The target was a YybH family protein from Microbulbifer. The site in question spanned a helical stretch bearing both charged and nonpolar side chains, several largely hydrophobic strand positions, and the neighbouring loops.

Target sequence: MSTDESAAILAAHRAWLDSLNAMLQGDPAPFAEIYSHSDDASYMSAEGGLRIGWDATWRDWQAQARLAQGGHIEEVERHIILHGDMAVVQFVEKGVVNNAQGIGVELEGRETSVFRREDGQWKIVAHHADALPNWIEVAGTARNA

The starting binder was a 74-residue minibinder: QKLKAFLEYWSLAIDASLALEEYIDDDGKITYSEVKESFEELKKVFSKKGLDADYDDVLDFAKKAFKVVPDDEQ

Predicted starting complex, target first:
């Protein structure tokens, strides 16, 4: 329990990033291993909305994987709070996600994952992401005016 | 803006995918007839996003977001 908790949470958080990148390649399956399957699970994606419960969250992930055209996202900064059977990971991610035309769109996001220990394993029970505008993209659009 | 446009498309595409969930198979395939059968439901999805869509708009979108295939009938 003691020293293994920090390693387990870090592993679960890194599995989130791996699962996101797998979803961008069209594979939603890794998410099912890292997310709580409970009715109180929730997911707020960067494009908006709130999914409550595993069923709604899982359908959303599957839909995203079907739509994904590739990309890659990496973490640039992280903060972890651990207390008892709950943990919170706040982080910043940056990367590129391909749109429907196969063109890369730069993305930066601020995110929070809430973990709960379930049957000896850390699972994400809530995740909230907000996309940040790409400042270079905003400035580039304005220069043509 | 590219990011704003991407997020708006993504939001619409996810809602459309969820509306078509019973038709889309494990390979992401949906038939032309199934798109036609679901047109009124997809039109509602578009309308909730402030978009007025005819059948050609819906079919063009489905071709971008999914794998639209010929009907099973040979």
């Amino acid at each position: 329990m003691s020293t293994d908790e920090s390693a387990a949470i870090l592993a679960a958080h890194r599995a989130w990033l791996d699962s996101l990148n797998a979803m961008l390649q069209g594979d939603p399956a890794p998410f099912a291993e890292i997310y709580s399957h409970s009715d109180d699970a929730s997911y707020m994606s960067a494009e908006g909305g709130l999914r409550i419960g595993w069923d709604a969250t899982w359908r959303d992930w599957q839909a995203q994987a079907r739509l994904a055209q590739g990309g890659h996202i990496e973490e640039v900064e992280r903060h972890i709070i651990l207390h008892g059977d709950m943990a919170v990971v706040q982080f910043v991610e940056k990367g590129v996600v391909n749109n429907a035309q196969g063109i890369g769109v730069e993305l930066e996001g601020r995110e929070t994952s809430v973990f709960r220990r379930e049957d000896g394993q850390w699972k994400i029970v809530a995740h909230h992401a907000d996309a940040l505008p790409n400042w270079i993209e905003v400035a580039g659009t304005a220069r043509n005016a | 803006q590219k990011l704003k446009a991407f997020l708006e498309y993504w939001s619409l595409a996810i809602d459309a995918s969820l509306a078509l969930e019973e038709y889309i198979d494990d390979d992401g395939k949906i038939t032309y007839s199934e798109v036609k059968e679901s047109f009124e439901e997809l039109k509602k999805v578009f309308s909730k996003k402030g978009l007025d869509a005819d059948y050609d708009d819906v079919l063009d979108f489905a071709k971008k977001a999914f794998k639209v295939v010929p009907d099973d009938e040979q």

All structures and binding outcomes described here were computational estimates, and none was measured. Each candidate was made from the running best, and its mutations were carried forward only if predicted binding improved. The first running best was the starting design, which could not be placed reliably on the target.

## Candidate 1: I24→E

The mutation I24→E put an acid in place of a hydrophobic binder loop residue with no established contacts. Given this change, the model expected diminished binding. The binder still had no dependable placement, so no contact explained the loss.

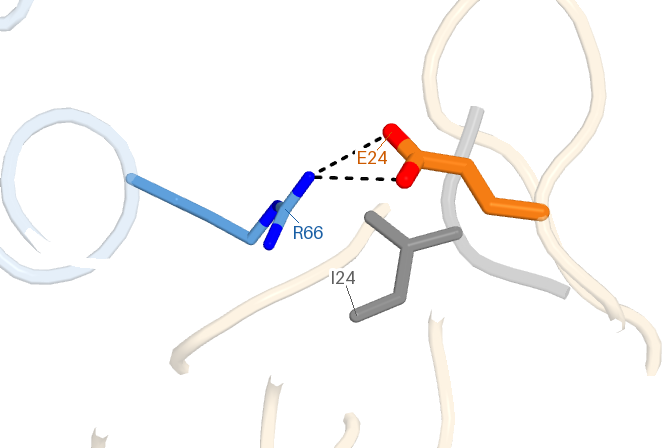
The binder's I24→E is shown with the old side chain in gray, the new one in orange and target R66 in blue. Here and below, any dashes link polar atoms that lie close in one sampled model; the discussion ignores those that don't recur across predictions.

## Candidate 2: K64→Y

In binder helix 3, K64→Y exchanged a lysine with no known partner for an aromatic ring. Against the running best, predicted binding was judged about equivalent. The binder's position remained uncertain, and K64 stayed.

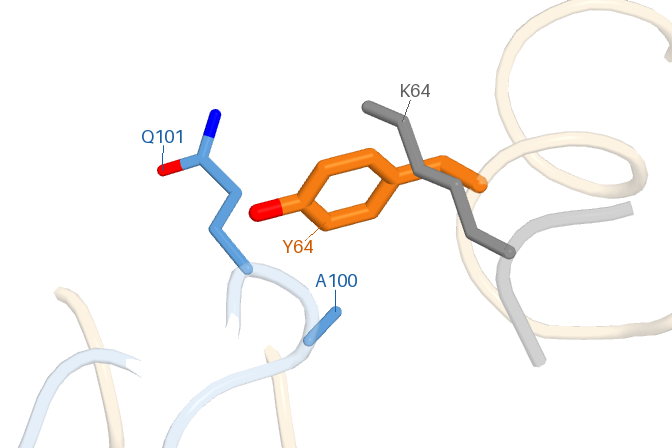
K64→Y is shown with target A100 and Q101.

## Candidate 3: S17→N and A65→L

S17→N in helix 1 and A65→L in helix 3 enlarged two small binder residues, neither with defined contacts. The computed result for binding was a loss relative to the running best. No reliable complex emerged, and the two effects could not be separated.

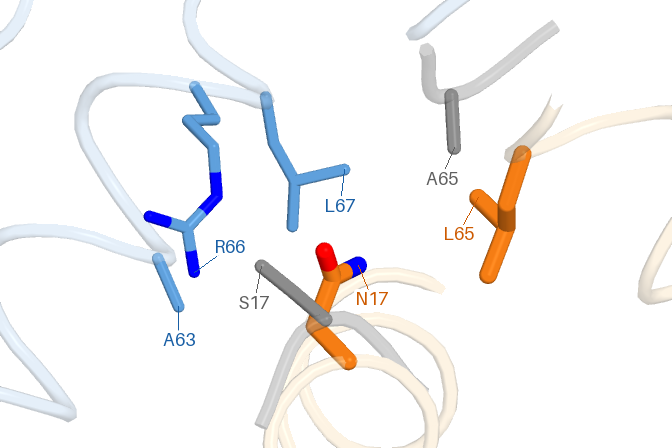
S17→N and A65→L appear with target A63, R66 and L67.

## Candidate 4: Y9→P and S11→A

Y9→P and S11→A altered two residues of binder helix 1 whose partners were unresolved. This was likely a poorer binder than the running best. Its placement stayed unclear, but proline lacks the backbone amide hydrogen that a helix uses for hydrogen bonding and may have disturbed the fold.

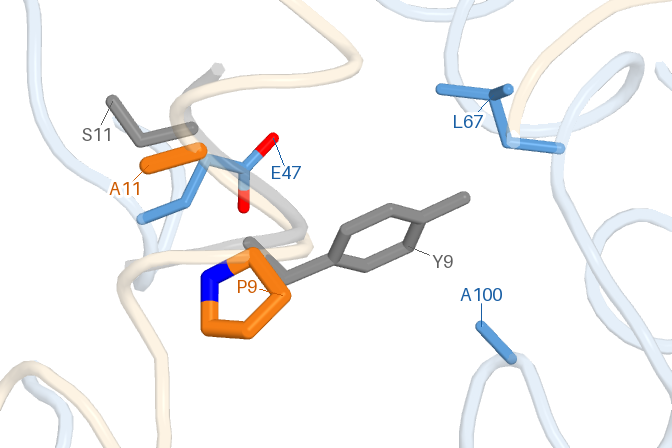
Y9→P and S11→A are drawn with target E47, L67 and A100.

## Candidate 5: I14→F

I14→F placed a bulkier hydrophobic group at a binder helix 1 position with no assignable contacts. Given this mutation, weaker binding was expected. The modelled complex was too uncertain to show why.

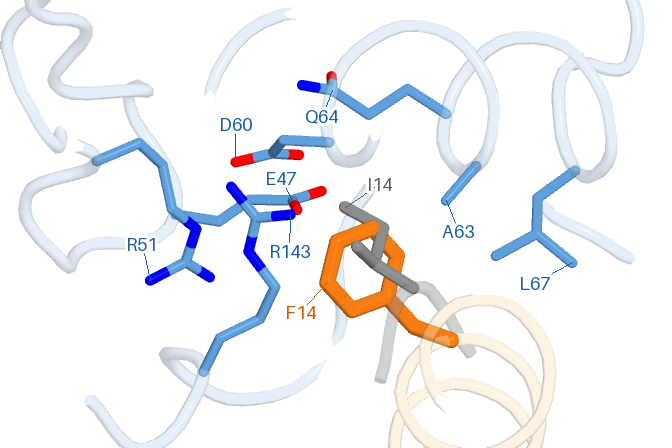
I14→F is shown among target residues including E47, D60, Q64 and L67.

## Candidate 6: L18→G

L18→G removed a side chain of undetermined role from binder helix 1. Compared with the running best, the variant was predicted to bind worse. No trustworthy contacts appeared, although the flexibility of glycine could have destabilized the helix.

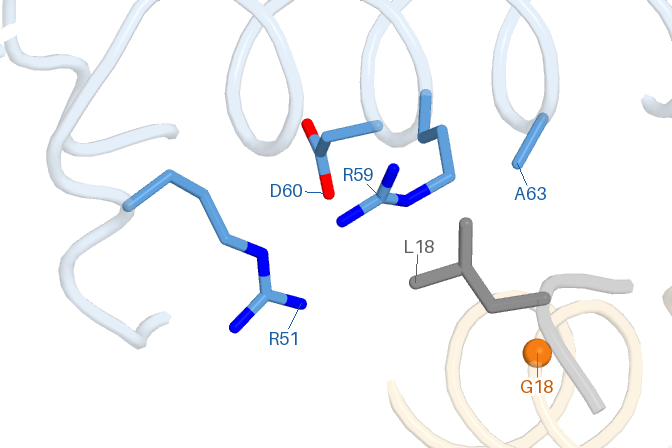
L18→G appears with target R51, R59, D60 and A63.

## Candidate 7: I24→Y

I24→Y substituted tyrosine for the binder's loop isoleucine, which had no established partner. The result was approximate parity with the running best in predicted binding. Y24 lay against target R66, as aromatic rings often do with arginine, but this brought no evident advantage and the mutation was not kept.

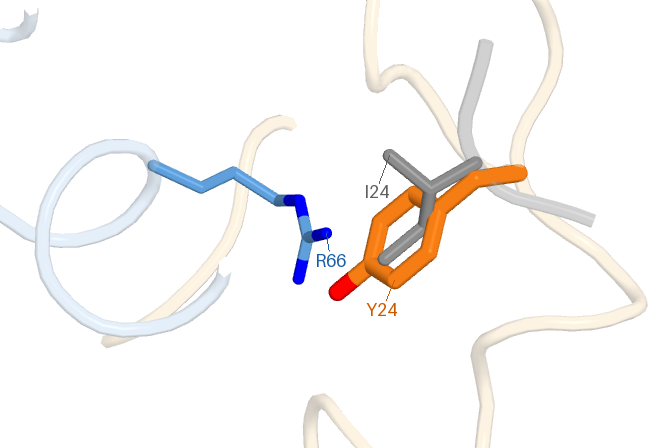
I24→Y is drawn beside target R66.

## Candidate 8: D15→W and G28→Y

D15→W in helix 1 and G28→Y in strand 1 added large rings at binder positions without known contacts. The pair likely made a poorer binder than the running best. With no settled arrangement on the target, the cause remained open.

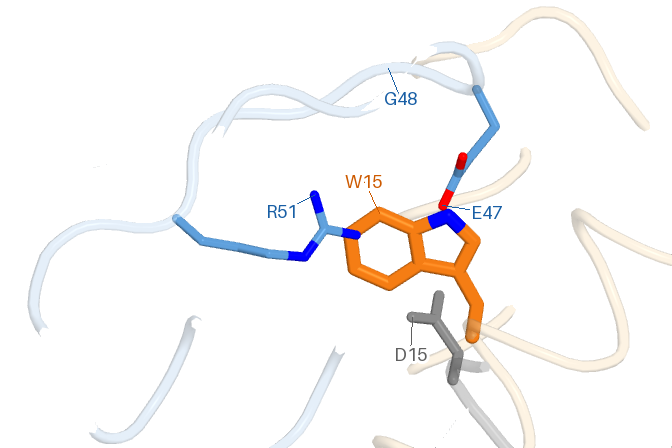
D15→W is shown with target E47, G48 and R51.

## Candidate 9: L7→Y and L18→K

L7→Y and L18→K replaced two leucines of binder helix 1, neither with defined partners. Given both mutations, the model expected improved binding, and this candidate became the running best.

The binder now had a defined position. Y7 rested against target A46, E47, L107 and A131. K18 lay along target R59, D60 and A63 and formed a salt bridge with D60, despite the nearby positive charge of target R51. A broad ring and a charge pair, three helical turns apart, plausibly anchored the helix, although neither mutation was tested alone.

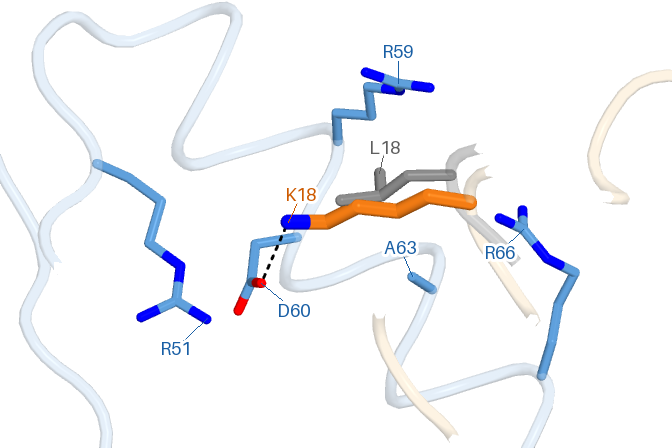
L18→K appears with target R51, R59, D60, A63 and R66.

## Candidate 10: W10→R and D15→E

W10→R and D15→E both fell in binder helix 1. W10 had touched target E47 and L67, whereas D15 had no consistent partner. The computed result was a gain in binding over the running best, and both mutations were carried forward.

R10 stayed against target E47, now with a salt bridge, and hydrogen-bonded to target Q64. Binder S11 lost its contact with E47, and E15 sat near the like charge of target D60. The polar pairing of R10 seemed the likelier source of the gain, but it was not isolated.

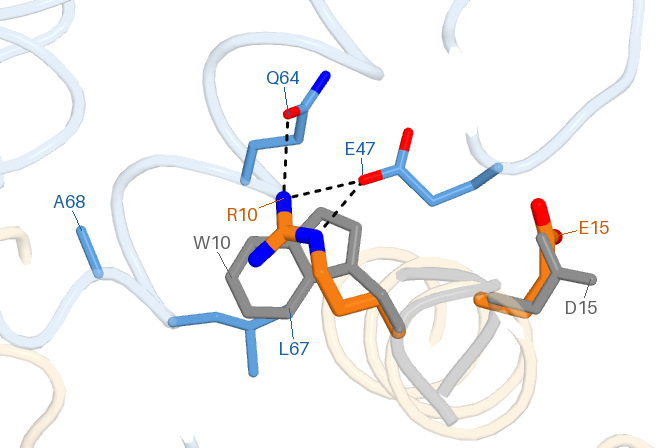
W10→R and D15→E are shown with target E47, Q64, L67 and A68.

## Candidate 11: E21→L and A65→I

E21→L removed a binder helix 1 glutamate that formed salt bridges with target R59 and R66, while A65→I enlarged an alanine that only grazed target R66 and L67. This was likely a far poorer binder than the running best. It could no longer be placed reliably. Leucine could not form the salt bridges, a plausible cause, though the branched isoleucine may also have interfered.

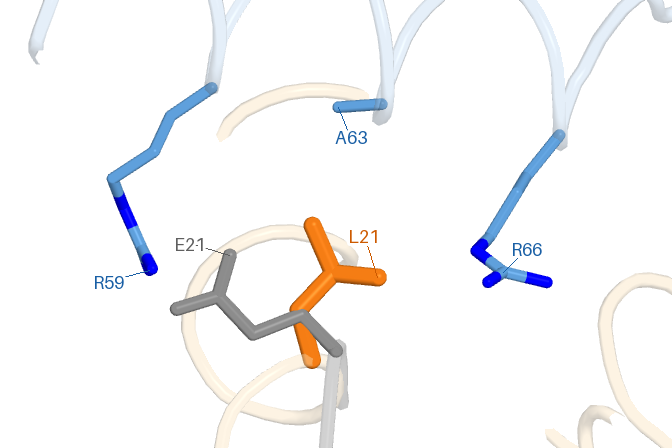
E21→L is drawn with target R59, A63 and R66.

## Candidate 12: Y9→L

Y9→L changed a binder helix 1 tyrosine that rested on target A100. Given this single mutation, the model expected greatly diminished binding. The binder lost its defined position. One modest contact hardly explained so large an effect, so the ring may also have supported the binder's own fold.

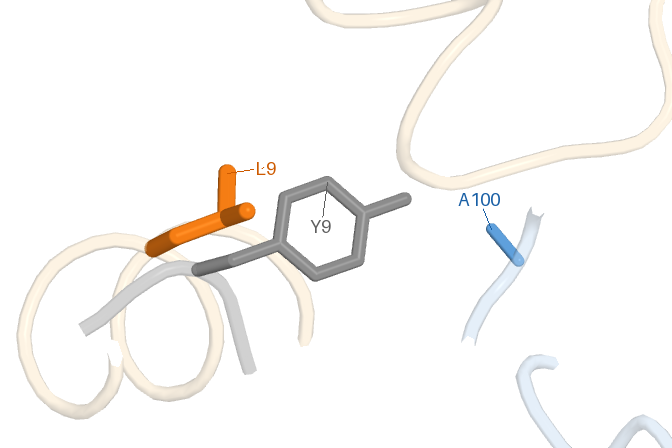
Y9→L appears beside target A100.

## Candidate 13: R10→Y and K18→Q

R10→Y and K18→Q neutralized two binder residues. R10 had bonded to target E47 and Q64, and K18 had paired with target D60. Against the running best, predicted binding was judged far worse. No dependable complex remained, which suggested that one or both salt bridges helped hold helix 1 in place.

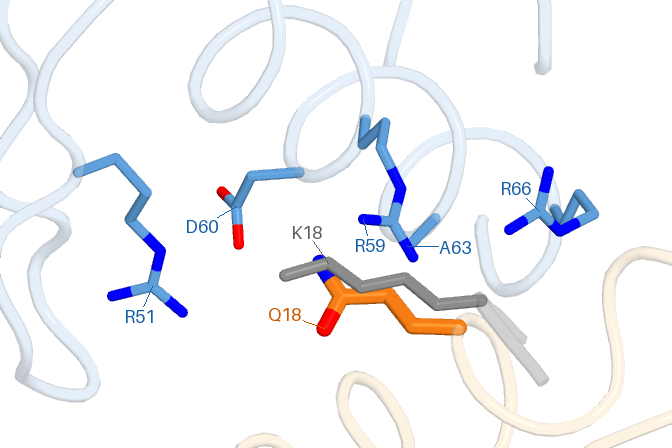
K18→Q is shown with target R51, R59, D60, A63 and R66.

## Candidate 14: A62→L

A62→L enlarged an alanine in binder helix 3 that made no lasting contact with the target. The result was a predicted gain in binding, and the variant became the running best.

L62 likewise stayed off the interface, while binder I14 and S17 lost contact with target L67. The contacts therefore did not explain the gain. Leucine may have improved packing within the binder.

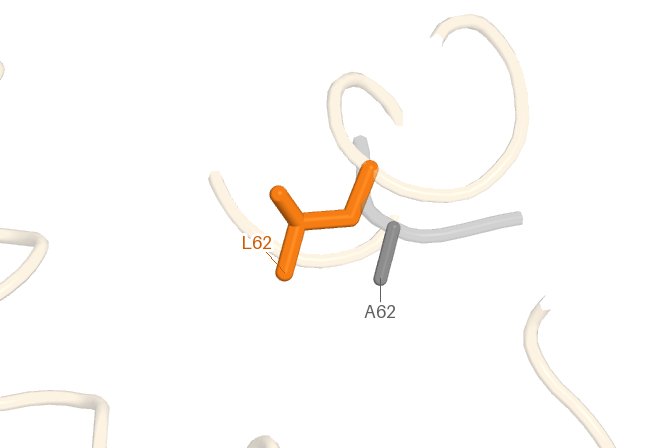
A62→L is shown with no target residue close enough to draw.

## Candidate 15: K4→Y and I14→M

In binder helix 1, K4→Y replaced a lysine that brushed target E137, and I14→M replaced an isoleucine seated against target E47 and Q64. The variant was likely a much poorer binder than the running best.

Y4 found no stable partner. M14 touched target A63, Q64 and L67 but not E47, and binder S17 regained L67. Meanwhile, binder F6 lost target V97 and V105, and R10 lost its hydrogen bond to Q64. Either mutation may have shifted the helix away from these partners.

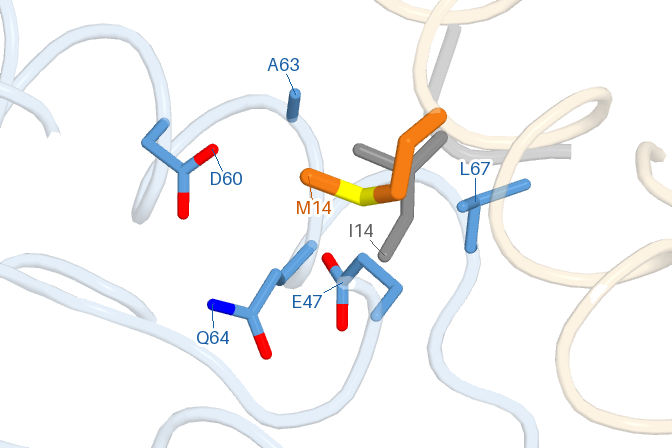
I14→M appears with target E47, D60, A63, Q64 and L67.

## Candidate 16: L3→I and A65→D

L3→I altered a binder helix 1 leucine that lightly touched target V105, E106, L107 and P133, while A65→D replaced an alanine that skimmed target L67 and A100. Given the pair, the model expected diminished binding.

I3 settled against L107, and binder D65, I14 and S17 all met L67. Added contact was thus no guarantee of improvement. A carboxylate against leucine may have been costly, as may the lower helix propensity of both new residues.

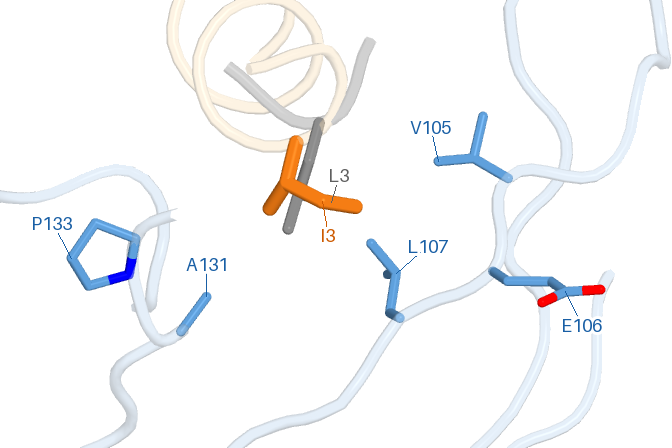
L3→I is drawn with target V105, E106, L107, A131 and P133.

## Candidate 17: E21→Q and K64→A

E21→Q neutralized the binder glutamate paired with target R59, and K64→A shortened a lysine at the fringe of target A100 and Q101. Compared with the running best, computed binding was far worse.

Q21 only grazed target R59 and R66, and A64 had slight contact with target Q69 and A100. Because glutamine nearly preserved the size of glutamate, the lost charge was a likely cause. This agreed with candidate 11, although both candidates carried a second mutation.

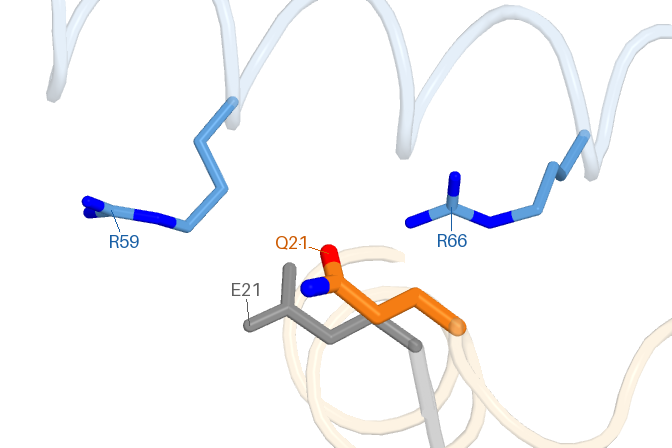
E21→Q is shown with target R59 and R66.

## Candidate 18: D25→E and D57→E

D25→E in a binder loop and D57→E in helix 3 lengthened two acids that had no persistent target contacts. The computed result was a gain in binding over the running best, and both were kept.

E25 just reached target R66, while E57 remained without a partner. Weak attraction to the arginine may have helped, but the contacts offered little explanation.

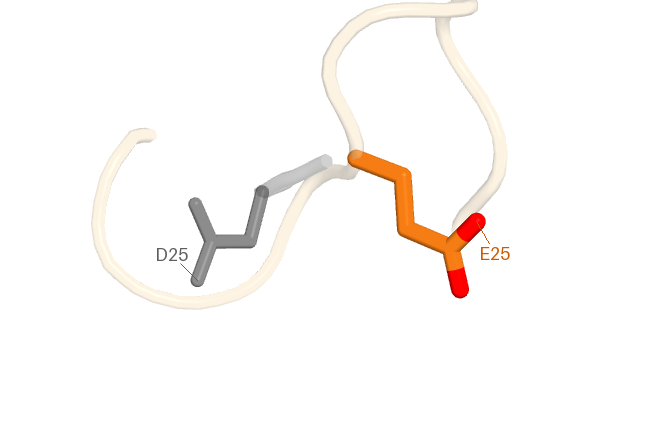
D25→E is shown with no target residue near enough to include.

## The resulting design

Candidate 18 was the best overall, with this sequence: QKLKAFYEYRSLAIEASKALEEYIEDDGKITYSEVKESFEELKKVFSKKGLDADYDEVLDFLKKAFKVVPDDEQ

It carried L7→Y, W10→R, D15→E, L18→K, D25→E, D57→E and A62→L. Its interface was modelled with confidence, and its predicted binding was far better than that of the starting design.

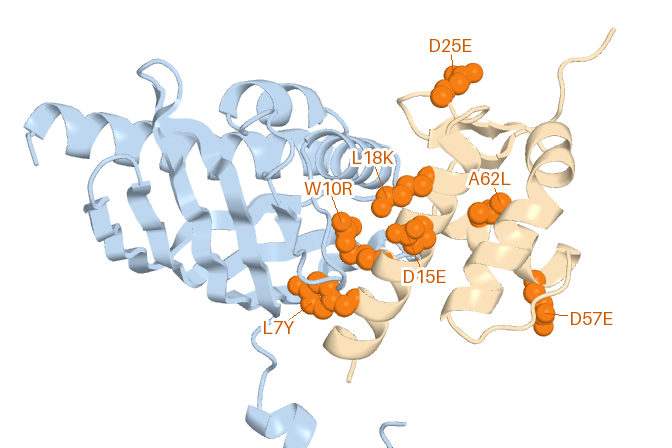
The whole final complex is shown with the target in pale blue, the binder in pale orange and side chains that differ from the start as orange spheres.

## What the predictions favored

The predictions favored an interface carried by binder helix 1, with hydrophobic and aromatic residues at its beginning. L3 met target P133, F6 covered target V97, N99, V105 and L107, Y7 lay between target A46, E47, L107 and A131, and Y9 rested on target A100.

Farther along, they favored complementary charges: arginine at binder position 10 for target E47, lysine at 18 for target D60, and glutamate at 21 for target R59. Between these, binder A13 and I14 supplied compact nonpolar surfaces for target L67, and the small, polar S17 hydrogen-bonded to target R66 and the backbone of A63. Outside this helix, binder I24 and F66 lay against target R66, and the backbone of binder A65 hydrogen-bonded to that of target A68. Leucine was preferred to alanine at binder position 62, away from the interface.

The clearest binder changes to avoid, each predicted to weaken binding on its own, were Y9→L above all, then I14→F, L18→G and I24→E. Evidence from paired mutations also argued against neutralizing positions 10, 18 and 21, placing methionine at 14, or enlarging A65.